Tuning a helical minibinder against a UPF0235 protein

How do you grip a surface where exposed hydrophobic side chains lie among hydroxyls, charges and free backbone groups? Every polar group a binder covers gives up water and needs a partner in return. This is the problem posed by a patch of strands, loops and helix on the UPF0235 protein DD624_06065 from an Alphaproteobacteria bacterium. The starting design is a 68-residue minibinder that meets it with two helices.

Target sequence: MSLSNPCKFFAAADGGVKLFVRLSPKAKREGVEGVYTDPDGSERLKIAVNAPPVDGKANEALIKMLAKQLKTAKSSITLIAGATDRAKTLLIEGDVETIVKKLEELP

Starting binder: SEQRLYDYIFYQIYLPYRREIRAFAEYLAKSGKYSKKEIEEIKDYLKNLAKKIARALAKAIVKAIVSQ

This is the structural model for those sequences.
């Protein structure tokens, strides 16, 4: 029996996938660091970026790294919540099944 | 908070642009006049433009609300 996880670090959306991220700025190494579980049980993909957390620099570094990891255009990735928070939501436009497969391979 | 209001407004403005850009790209593809690469370049341009507009409008709307 498979238990569904309603707090998985991504969710299907119209024409793409919402990705839930916890950003670690000012990191020496950039990359996916695994799955972070919030106190409420929600999951976020923990991602480290080298850029400082000012004026959207960390946000741009995050989008650039994700575009590279997912082999998609930066314009297909949009920060839709959490511009000034470590907890961020991104919209990844594209084929849902393809994106989900790639996201499941990242942790 | 003011950031949560901005995020909501930005997404509500951007979502319709995203749908229209997708529809326009499909229209261009059916015309037979543009390569796949050209269509992707047009989509990229329009998406970036739409985000700039949505950010500017969301900032203006939030500013108007909190200035009352």
């Amino acid at each position: 029996m498979s238990l569904s996880n309603p707090c998985k670090f991504f969710a299907a959306a119209d024409g793409g996938v919402k990705l839930f991220v916890r950003l670690s700025p000012k990191a020496k190494r950039e990359g996916v660091e695994g799955v972070y579980t919030d106190p409420d049980g929600s999951e976020r993909l923990k991602i480290a970026v080298n850029a400082p957390p000012v004026d959207g620099k960390a946000n741009e570094a995050l989008i650039k790294m994700l575009a590279k990891q997912l082999k998609t255009a930066k314009s297909s990735i949009t920060l839709i919540a959490g511009a000034t928070d470590r907890a961020k939501t991104l919209l990844i436009e594209g084929d849902v099944e393809t994106i989900v497969k790639k996201l499941e391979e990242l942790p | 908070s003011e950031q949560r209001l901005y995020d909501y407004i930005f997404y509500q403005i951007y979502l319709p642009y995203r749908r229209e850009i997708r529809a326009f790209a499909e229209y261009l593809a059916k015309s037979g006049k543009y390569s796949k690469k050209e269509i992707e370049e047009i989509k990229d341009y329009l998406k970036n433009l739409a985000k700039k507009i949505a950010r500017a409008l969301a900032k203006a709307i939030v500013k108007a609300i909190v200035s009352q």

All structures and binding outcomes here are computed predictions, and none comes from an experiment. Each variant is made from, and compared with, the best design so far, called the baseline. Mutations are always in the binder.

1. The first variant combines Gln3 to Arg, Tyr11 to Phe, Arg18 to Tyr and Asp44 to Ala. On the target, Gln3 hydrogen-bonds to Thr84, Tyr11 rests on Ile80, Arg18 engages Asp14, Leu91 and Glu93, and Asp44 hydrogen-bonds to Ser75. Due to these mutations, the predicted interaction is severely undermined. No reliable binding arrangement emerges. Disturbing several polar contacts together may be responsible, but no single mutation can be blamed.

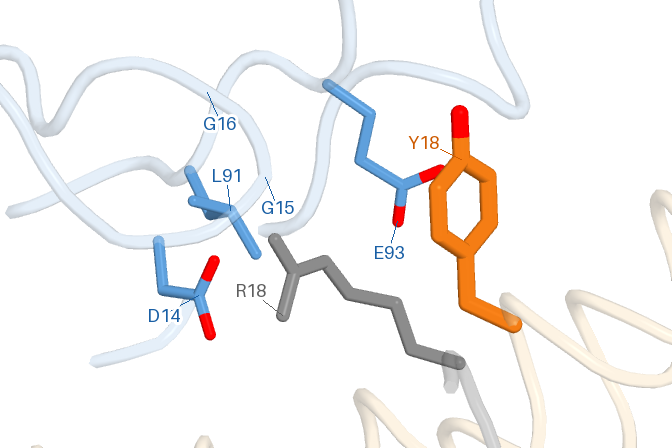
Arg18 to Tyr near target Asp14, Leu91 and Glu93, with the old side chain gray, the new one orange and target residues blue. Throughout, dashed lines are the polar contacts of just the one model drawn; the description keeps to bonds found in a majority of the models.

2. Phe10 to Tyr adds a hydroxyl to a ring that lies against target Thr78. The likely effect is that binding gets much weaker. The variant cannot be placed on the target with confidence, so the cause is uncertain; perhaps the hydroxyl finds neither room nor a partner.

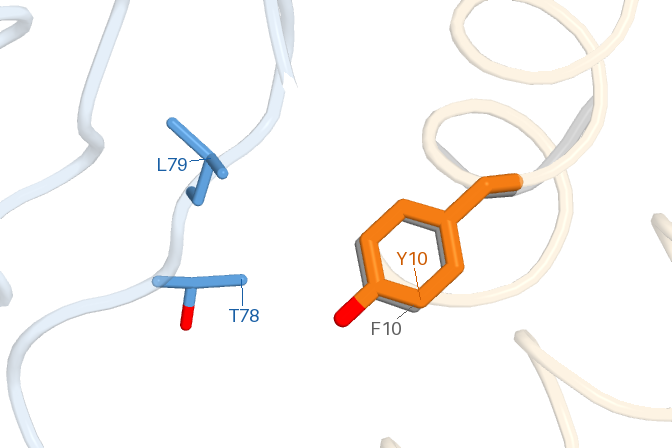
Phe10 to Tyr beside target Thr78 and Leu79.

3. Gln3 to Val replaces a side chain that touches and hydrogen-bonds to target Thr84. At a quick look, the prediction is that it hurts binding. The new contacts are unresolved, but valine's side chain cannot make that bond and is less comfortable in a helix, either of which could matter.

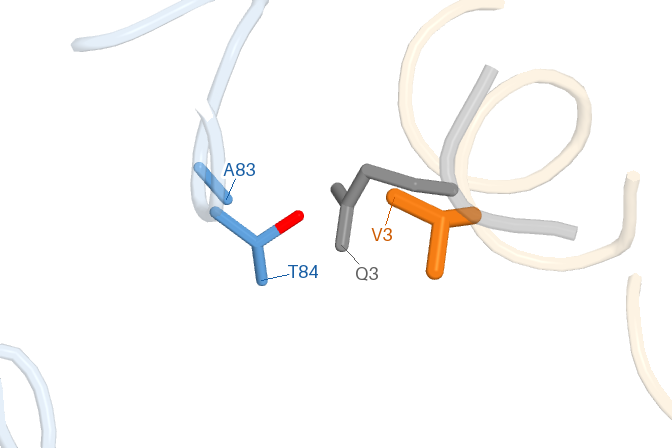
Gln3 to Val beside target Ala83 and Thr84.

4. Asp7 to Asn, Arg18 to Tyr, Lys47 to Ala and Lys51 to Arg come together. Asp7 bonds to the backbone of target Gly82, Arg18 and Lys47 form salt bridges with target Glu93, and Lys51 bonds to target Ser75, Ile77 and Thr78. This variant's affinity is estimated to be far lower than the baseline's. It yields no trustworthy complex. Removing both positive partners of Glu93 is one plausible cause.

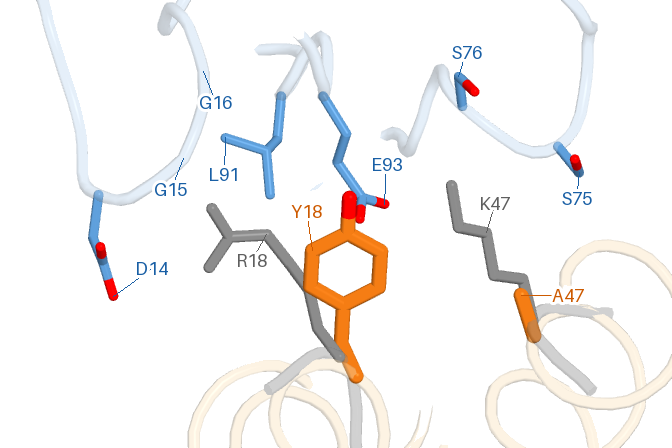
Arg18 to Tyr and Lys47 to Ala, overlaid on the earlier design's pose, near target Asp14, Ser75, Ser76 and Glu93.

5. Lys47 to Arg changes a residue on the second helix that touches target Ser75, hydrogen-bonds to Ser76 and pairs with Glu93. Introduced into the binder, it gives a predicted affinity that is greatly improved. Arg47 keeps the salt bridge and lies against all three residues, although the Ser76 hydrogen bond goes and binder Asp44 sits less snugly on Ser75. The broad, flat guanidinium group probably covers this polar patch better than lysine's small tip. This variant becomes the baseline.

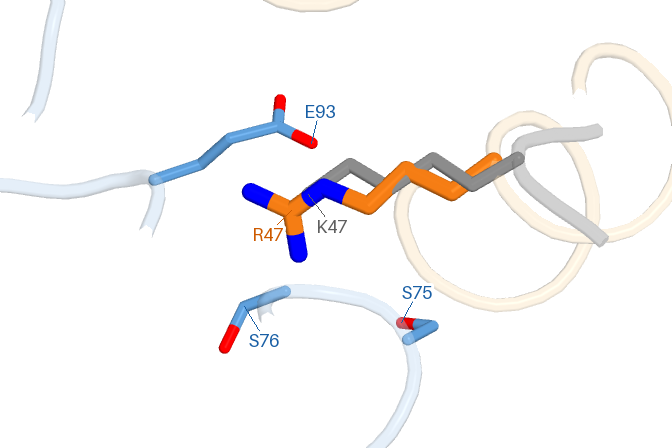
Lys47 to Arg with target Ser75, Ser76 and Glu93.

6. Arg47 to Tyr puts an aromatic ring where arginine meets target Ser75, Ser76 and Glu93. The binder bearing it is predicted to engage the target far less tightly than the baseline does. Its placement is uncertain, but the result suggests that a flat group is insufficient without the positive charge.

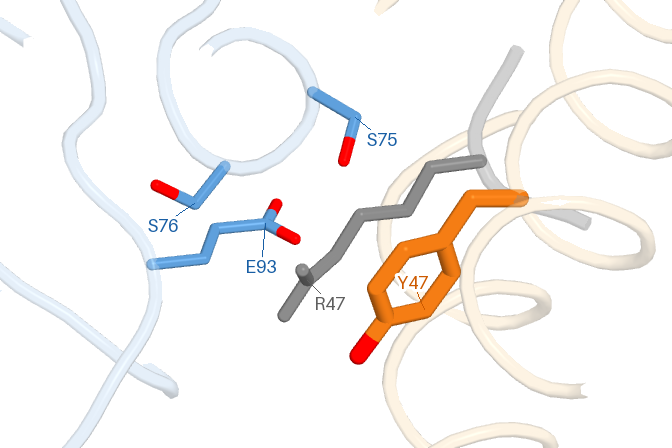
Arg47 to Tyr with target Ser75, Ser76 and Glu93.

7. This variant carries Asp7 to Glu, Glu26 to Lys, Arg47 to Met and Leu57 to Glu. Asp7 contacts target Ile80, Ala81 and Gly82, and Arg47 pairs with target Glu93, while the other two have no lasting target contact. Due to this set, the modelled interaction is badly undermined. No dependable structure results. Methionine cannot keep the salt bridge, and a charge replacing Leu57 might also unsettle the binder's fold.

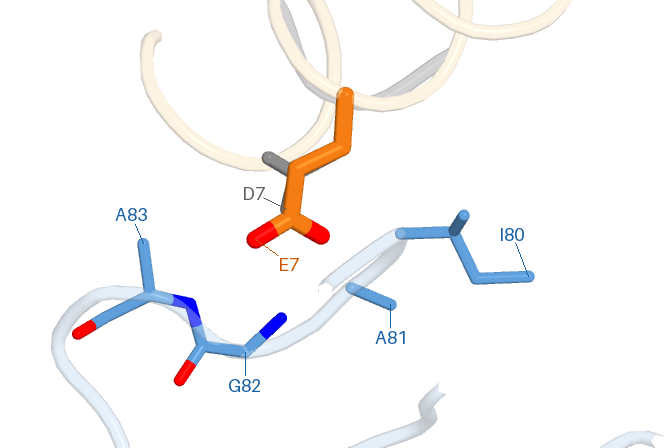
Asp7 to Glu, overlaid on the earlier design's pose, near target Ile80, Ala81 and Gly82.

8. Asp44 to Arg reverses the charge of a residue that hydrogen-bonds to target Ser75. The expected effect is that binding gets much weaker. Arg44 only grazes Ser75, which suggests that a short hydrogen-bond acceptor suits this spot better than a long donor.

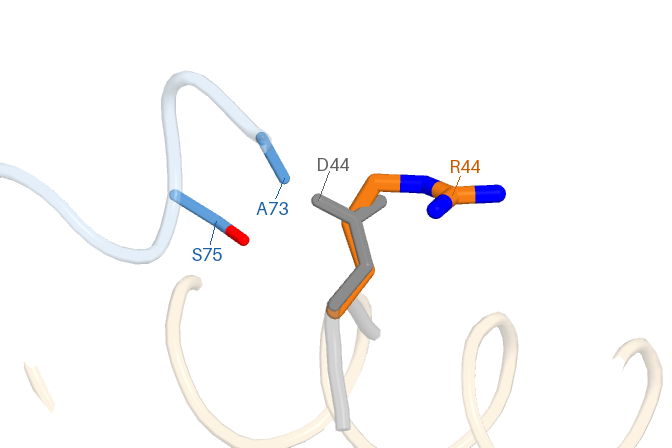
Asp44 to Arg near target Ala73 and Ser75.

9. Arg4 to Gln and Val62 to Ala, at positions without steady target contacts, accompany Asp7 to Glu and Arg47 to Met, where the old residues bond to target Gly82 and Glu93 respectively. In brief, the combination seems to hurt predicted binding. Glu7 bonds to the target backbone at Gly82 and Ala83, but Met47 holds on to nothing, and binder Lys51 loses its bond to target Ile77. The losses on the second helix may outweigh any gain, though no mutation is isolated.

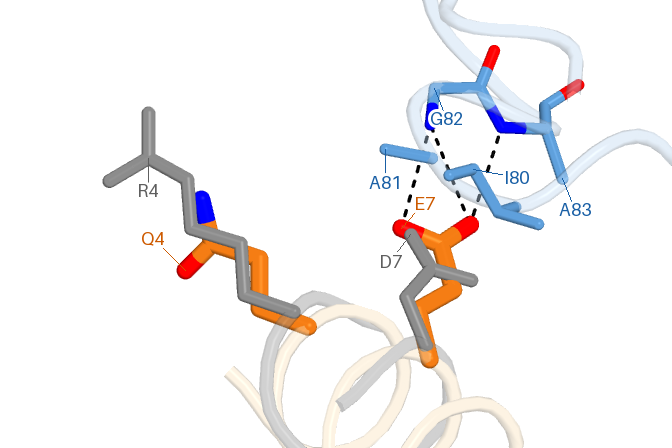
Asp7 to Glu and Arg4 to Gln with target Ile80, Ala81, Gly82 and Ala83.

10. Tyr11 to Glu swaps a ring resting on target Ile80 for an acid. The variant's affinity is estimated to be close to the baseline's. Glu11 still touches Ile80 and adds a salt bridge to target Lys18, a gain perhaps offset by the cost of stripping water from the charges. The baseline keeps tyrosine.

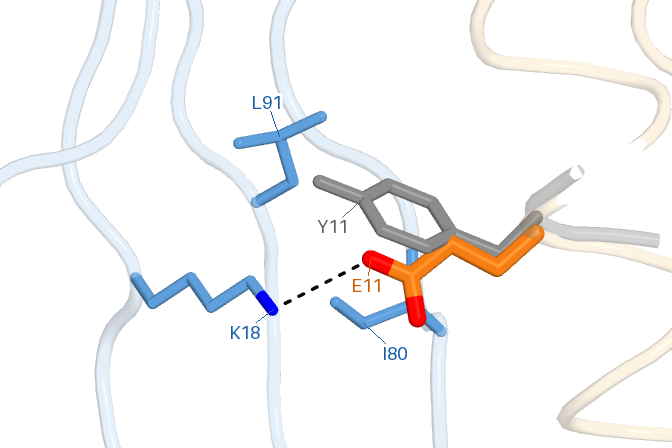
Tyr11 to Glu among target Lys18, Ile80 and Leu91.

11. Arg19 to Lys alters a residue that forms a salt bridge with target Asp14. Introduced into the binder, it gives a computed affinity that is conserved. Lys19 makes the same bridge, so either positive group appears to serve. The mutation is not carried forward.

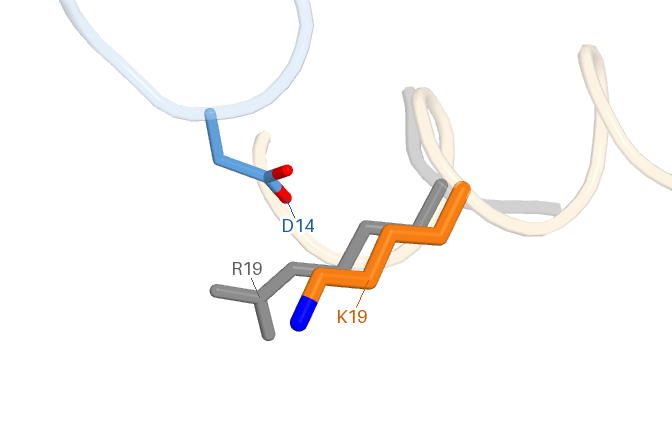
Arg19 to Lys beside target Asp14.

12. Asp7 to Val, Arg18 to Thr, Asn48 to Phe and Lys51 to Ile are combined. Asp7, Arg18 and Lys51 all hydrogen-bond to the target's backbone, while Asn48 brushes target Ser75. The binder bearing these mutations is expected to engage the target far less tightly than the baseline does. It has no well-defined position on the target. Shorter or greasier side chains plausibly leave backbone groups without partners.

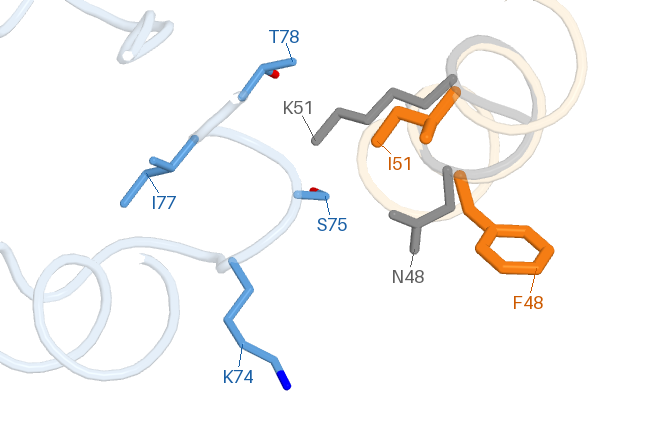
Lys51 to Ile and Asn48 to Phe, overlaid on the earlier design's pose, near target Ser75, Ile77 and Thr78.

13. Tyr11 to Glu returns with Leu15 to Glu, Ile39 to Val and Tyr45 to Phe. Of the old residues, only Tyr11 steadily touches the target, at Ile80. Due to these mutations, the predicted interaction is strongly reinforced. Glu11 pairs with target Lys18, Glu15 skims target Leu91, and Val39 and Phe45 make no steady contact, while binder Arg18 loses its salt bridge to target Glu93. These contacts do not explain so large a gain. Since Glu11 alone is neutral, at least one companion presumably contributes, by itself or in concert with it. All four join Arg47 in the new baseline.

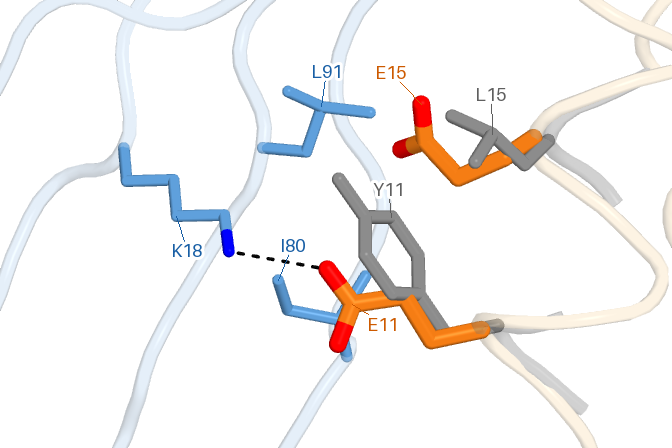
Tyr11 to Glu and Leu15 to Glu with target Lys18, Ile80 and Leu91.

14. Asp7 to Leu replaces an acid that touches target Ala81 and bonds to the backbone of Gly82. The likely effect is that modelled binding gets weaker. Leu7 nestles against target Ile80, Ala81 and Ala83, and binder Glu11 gains contact with Ile80. The added nonpolar contact apparently fails to repay the lost hydrogen bond.

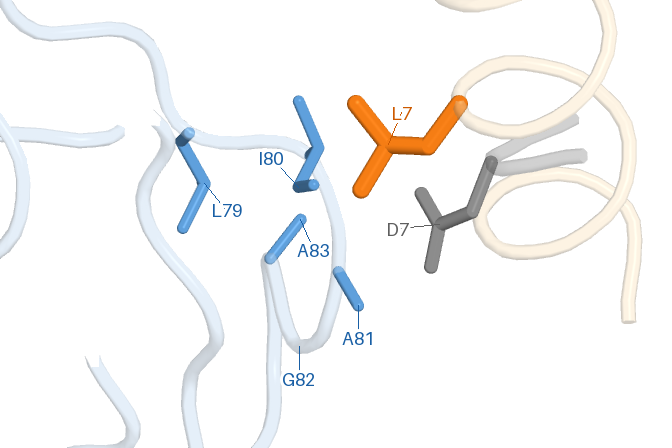
Asp7 to Leu with target Ile80, Ala81, Gly82 and Ala83.

15. Arg22 to Lys changes a residue that, in this baseline, holds target Asp14 through both a salt bridge and a backbone hydrogen bond. A quick reading of the prediction is that it hurts binding badly. Lys22 makes no steady contact, and binder Glu15 now lies near the like-charged Asp14, although binder Gln3 gains a bond to target Thr84. Arginine's reach and multiple donors probably let it hold side chain and backbone at once, and may buffer the neighboring acids.

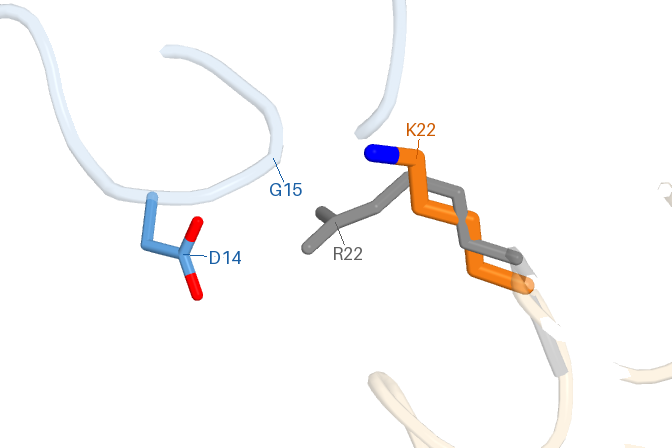
Arg22 to Lys near target Asp14 and Gly15.

16. Asp44 to Arg is tried on the current baseline, where the aspartate still bonds to target Ser75. The variant's affinity is estimated to be lower than the baseline's. This time Arg44 lies against target Ala73 and Ser75, binder Phe10 reaches target Ile80, and binder Arg18 regains its bridge to target Glu93. The hydrogen bond to Ser75 is missing in both backgrounds, making it a plausible common cause.

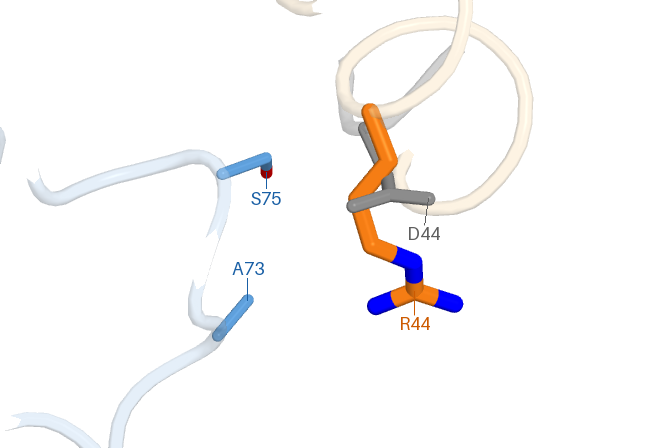
Asp44 to Arg beside target Ala73 and Ser75.

17. Arg18 to Met removes the charge from a residue that bonds to the backbone of target Asp14 and lies across Leu91 and Glu93. Introduced into the binder, it gives a predicted affinity that is severely compromised. Met18 retains only the contact with Glu93. Binder Gln3, Phe10 and Tyr14 pick up contacts, but these seem unable to replace the hold on Asp14 and Leu91.

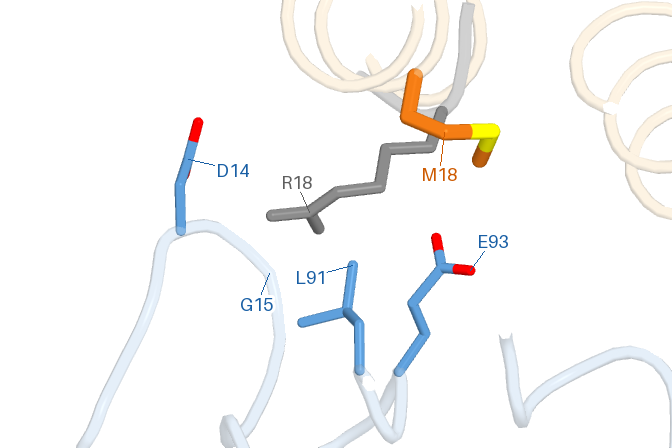
Arg18 to Met with target Asp14, Leu91 and Glu93.

18. Arg18 to Gln offers a neutral amide to the same target residues, Asp14, Leu91 and Glu93. The binder bearing it is predicted to engage the target less tightly than the baseline does. Gln18 keeps the backbone bond and touches Glu93, but misses Leu91. That bond may be why the penalty is milder than methionine's, with arginine's length and charge supplying the rest.

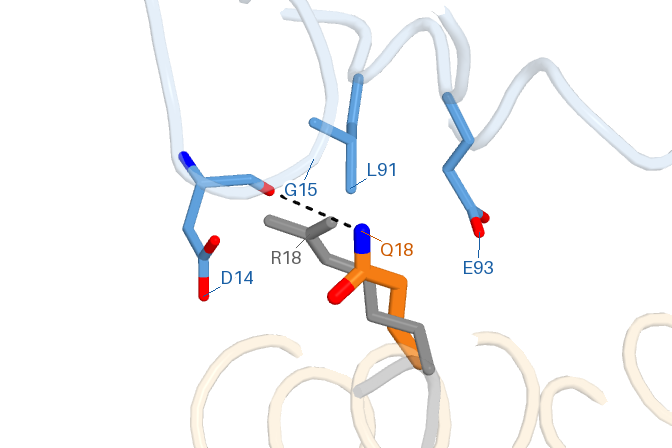
Arg18 to Gln with target Asp14, Leu91 and Glu93.

19. Tyr14 to Arg replaces a residue that leans on and hydrogen-bonds to target Glu93. Due to this mutation, the computed interaction is sharply undermined. Arg14 settles on target Thr78 instead of pairing with the acid. Binder Glu11 trades its bridge to target Lys18 for contact with Ile80, while binder Arg18 bridges to Glu93 and binder Gln3 bonds to target Thr84. Tyrosine's rigid ring probably positions its hydroxyl with a precision that a flexible charge cannot match.

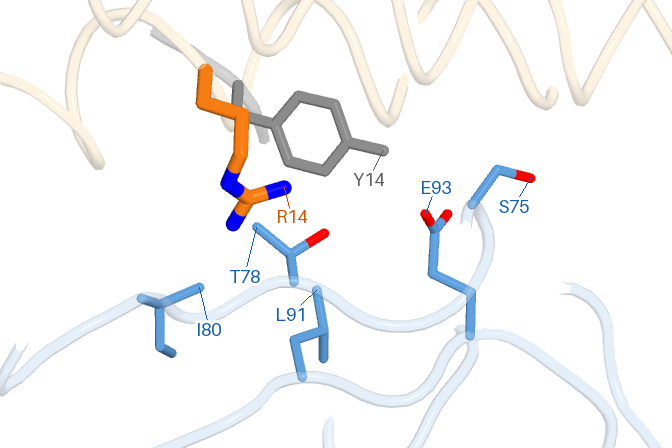
Tyr14 to Arg among target Thr78, Ile80, Leu91 and Glu93.

The best design is variant 13, which carries Tyr11 to Glu, Leu15 to Glu, Ile39 to Val, Tyr45 to Phe and Lys47 to Arg. It is predicted to bind far better than the starting design, with a confidently modelled interface.

Final binder: SEQRLYDYIFEQIYEPYRREIRAFAEYLAKSGKYSKKEVEEIKDFLRNLAKKIARALAKAIVKAIVSQ

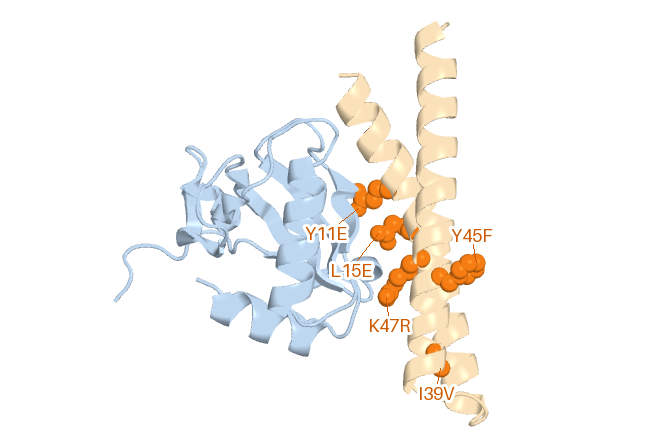
The final complex, with the target pale blue, the binder pale orange and side chains that differ from the start as orange spheres.

The predictions favor a binder that answers this target's polar groups with side chains of suitable shape as well as charge. Target Glu93 is best met by tyrosine at binder position 14 and arginine at 47, which also covers target Ser75 and Ser76. The target's Asp14 loop favors arginines at binder positions 18 and 22, whereas position 19 tolerates lysine in the background tested.

Around these, the predictions favor aspartates at binder positions 7 and 44, bonding to target Gly82 and Ser75, and phenylalanine at 10 against target Thr78. Binder Lys51 bonds to the target's backbone and Thr78, though it is never changed alone. Binder Glu11 pairs with target Lys18, but a gain appears only alongside the mutations at 15, 39 and 45.

The changes to avoid are trading hydrogen bonds for hydrophobic bulk, removing the charge at 18 or 47, and placing arginine at 14 or 44. Even conservative swaps deserve caution, since tyrosine at 10 and lysine at 22 each carry a large predicted cost.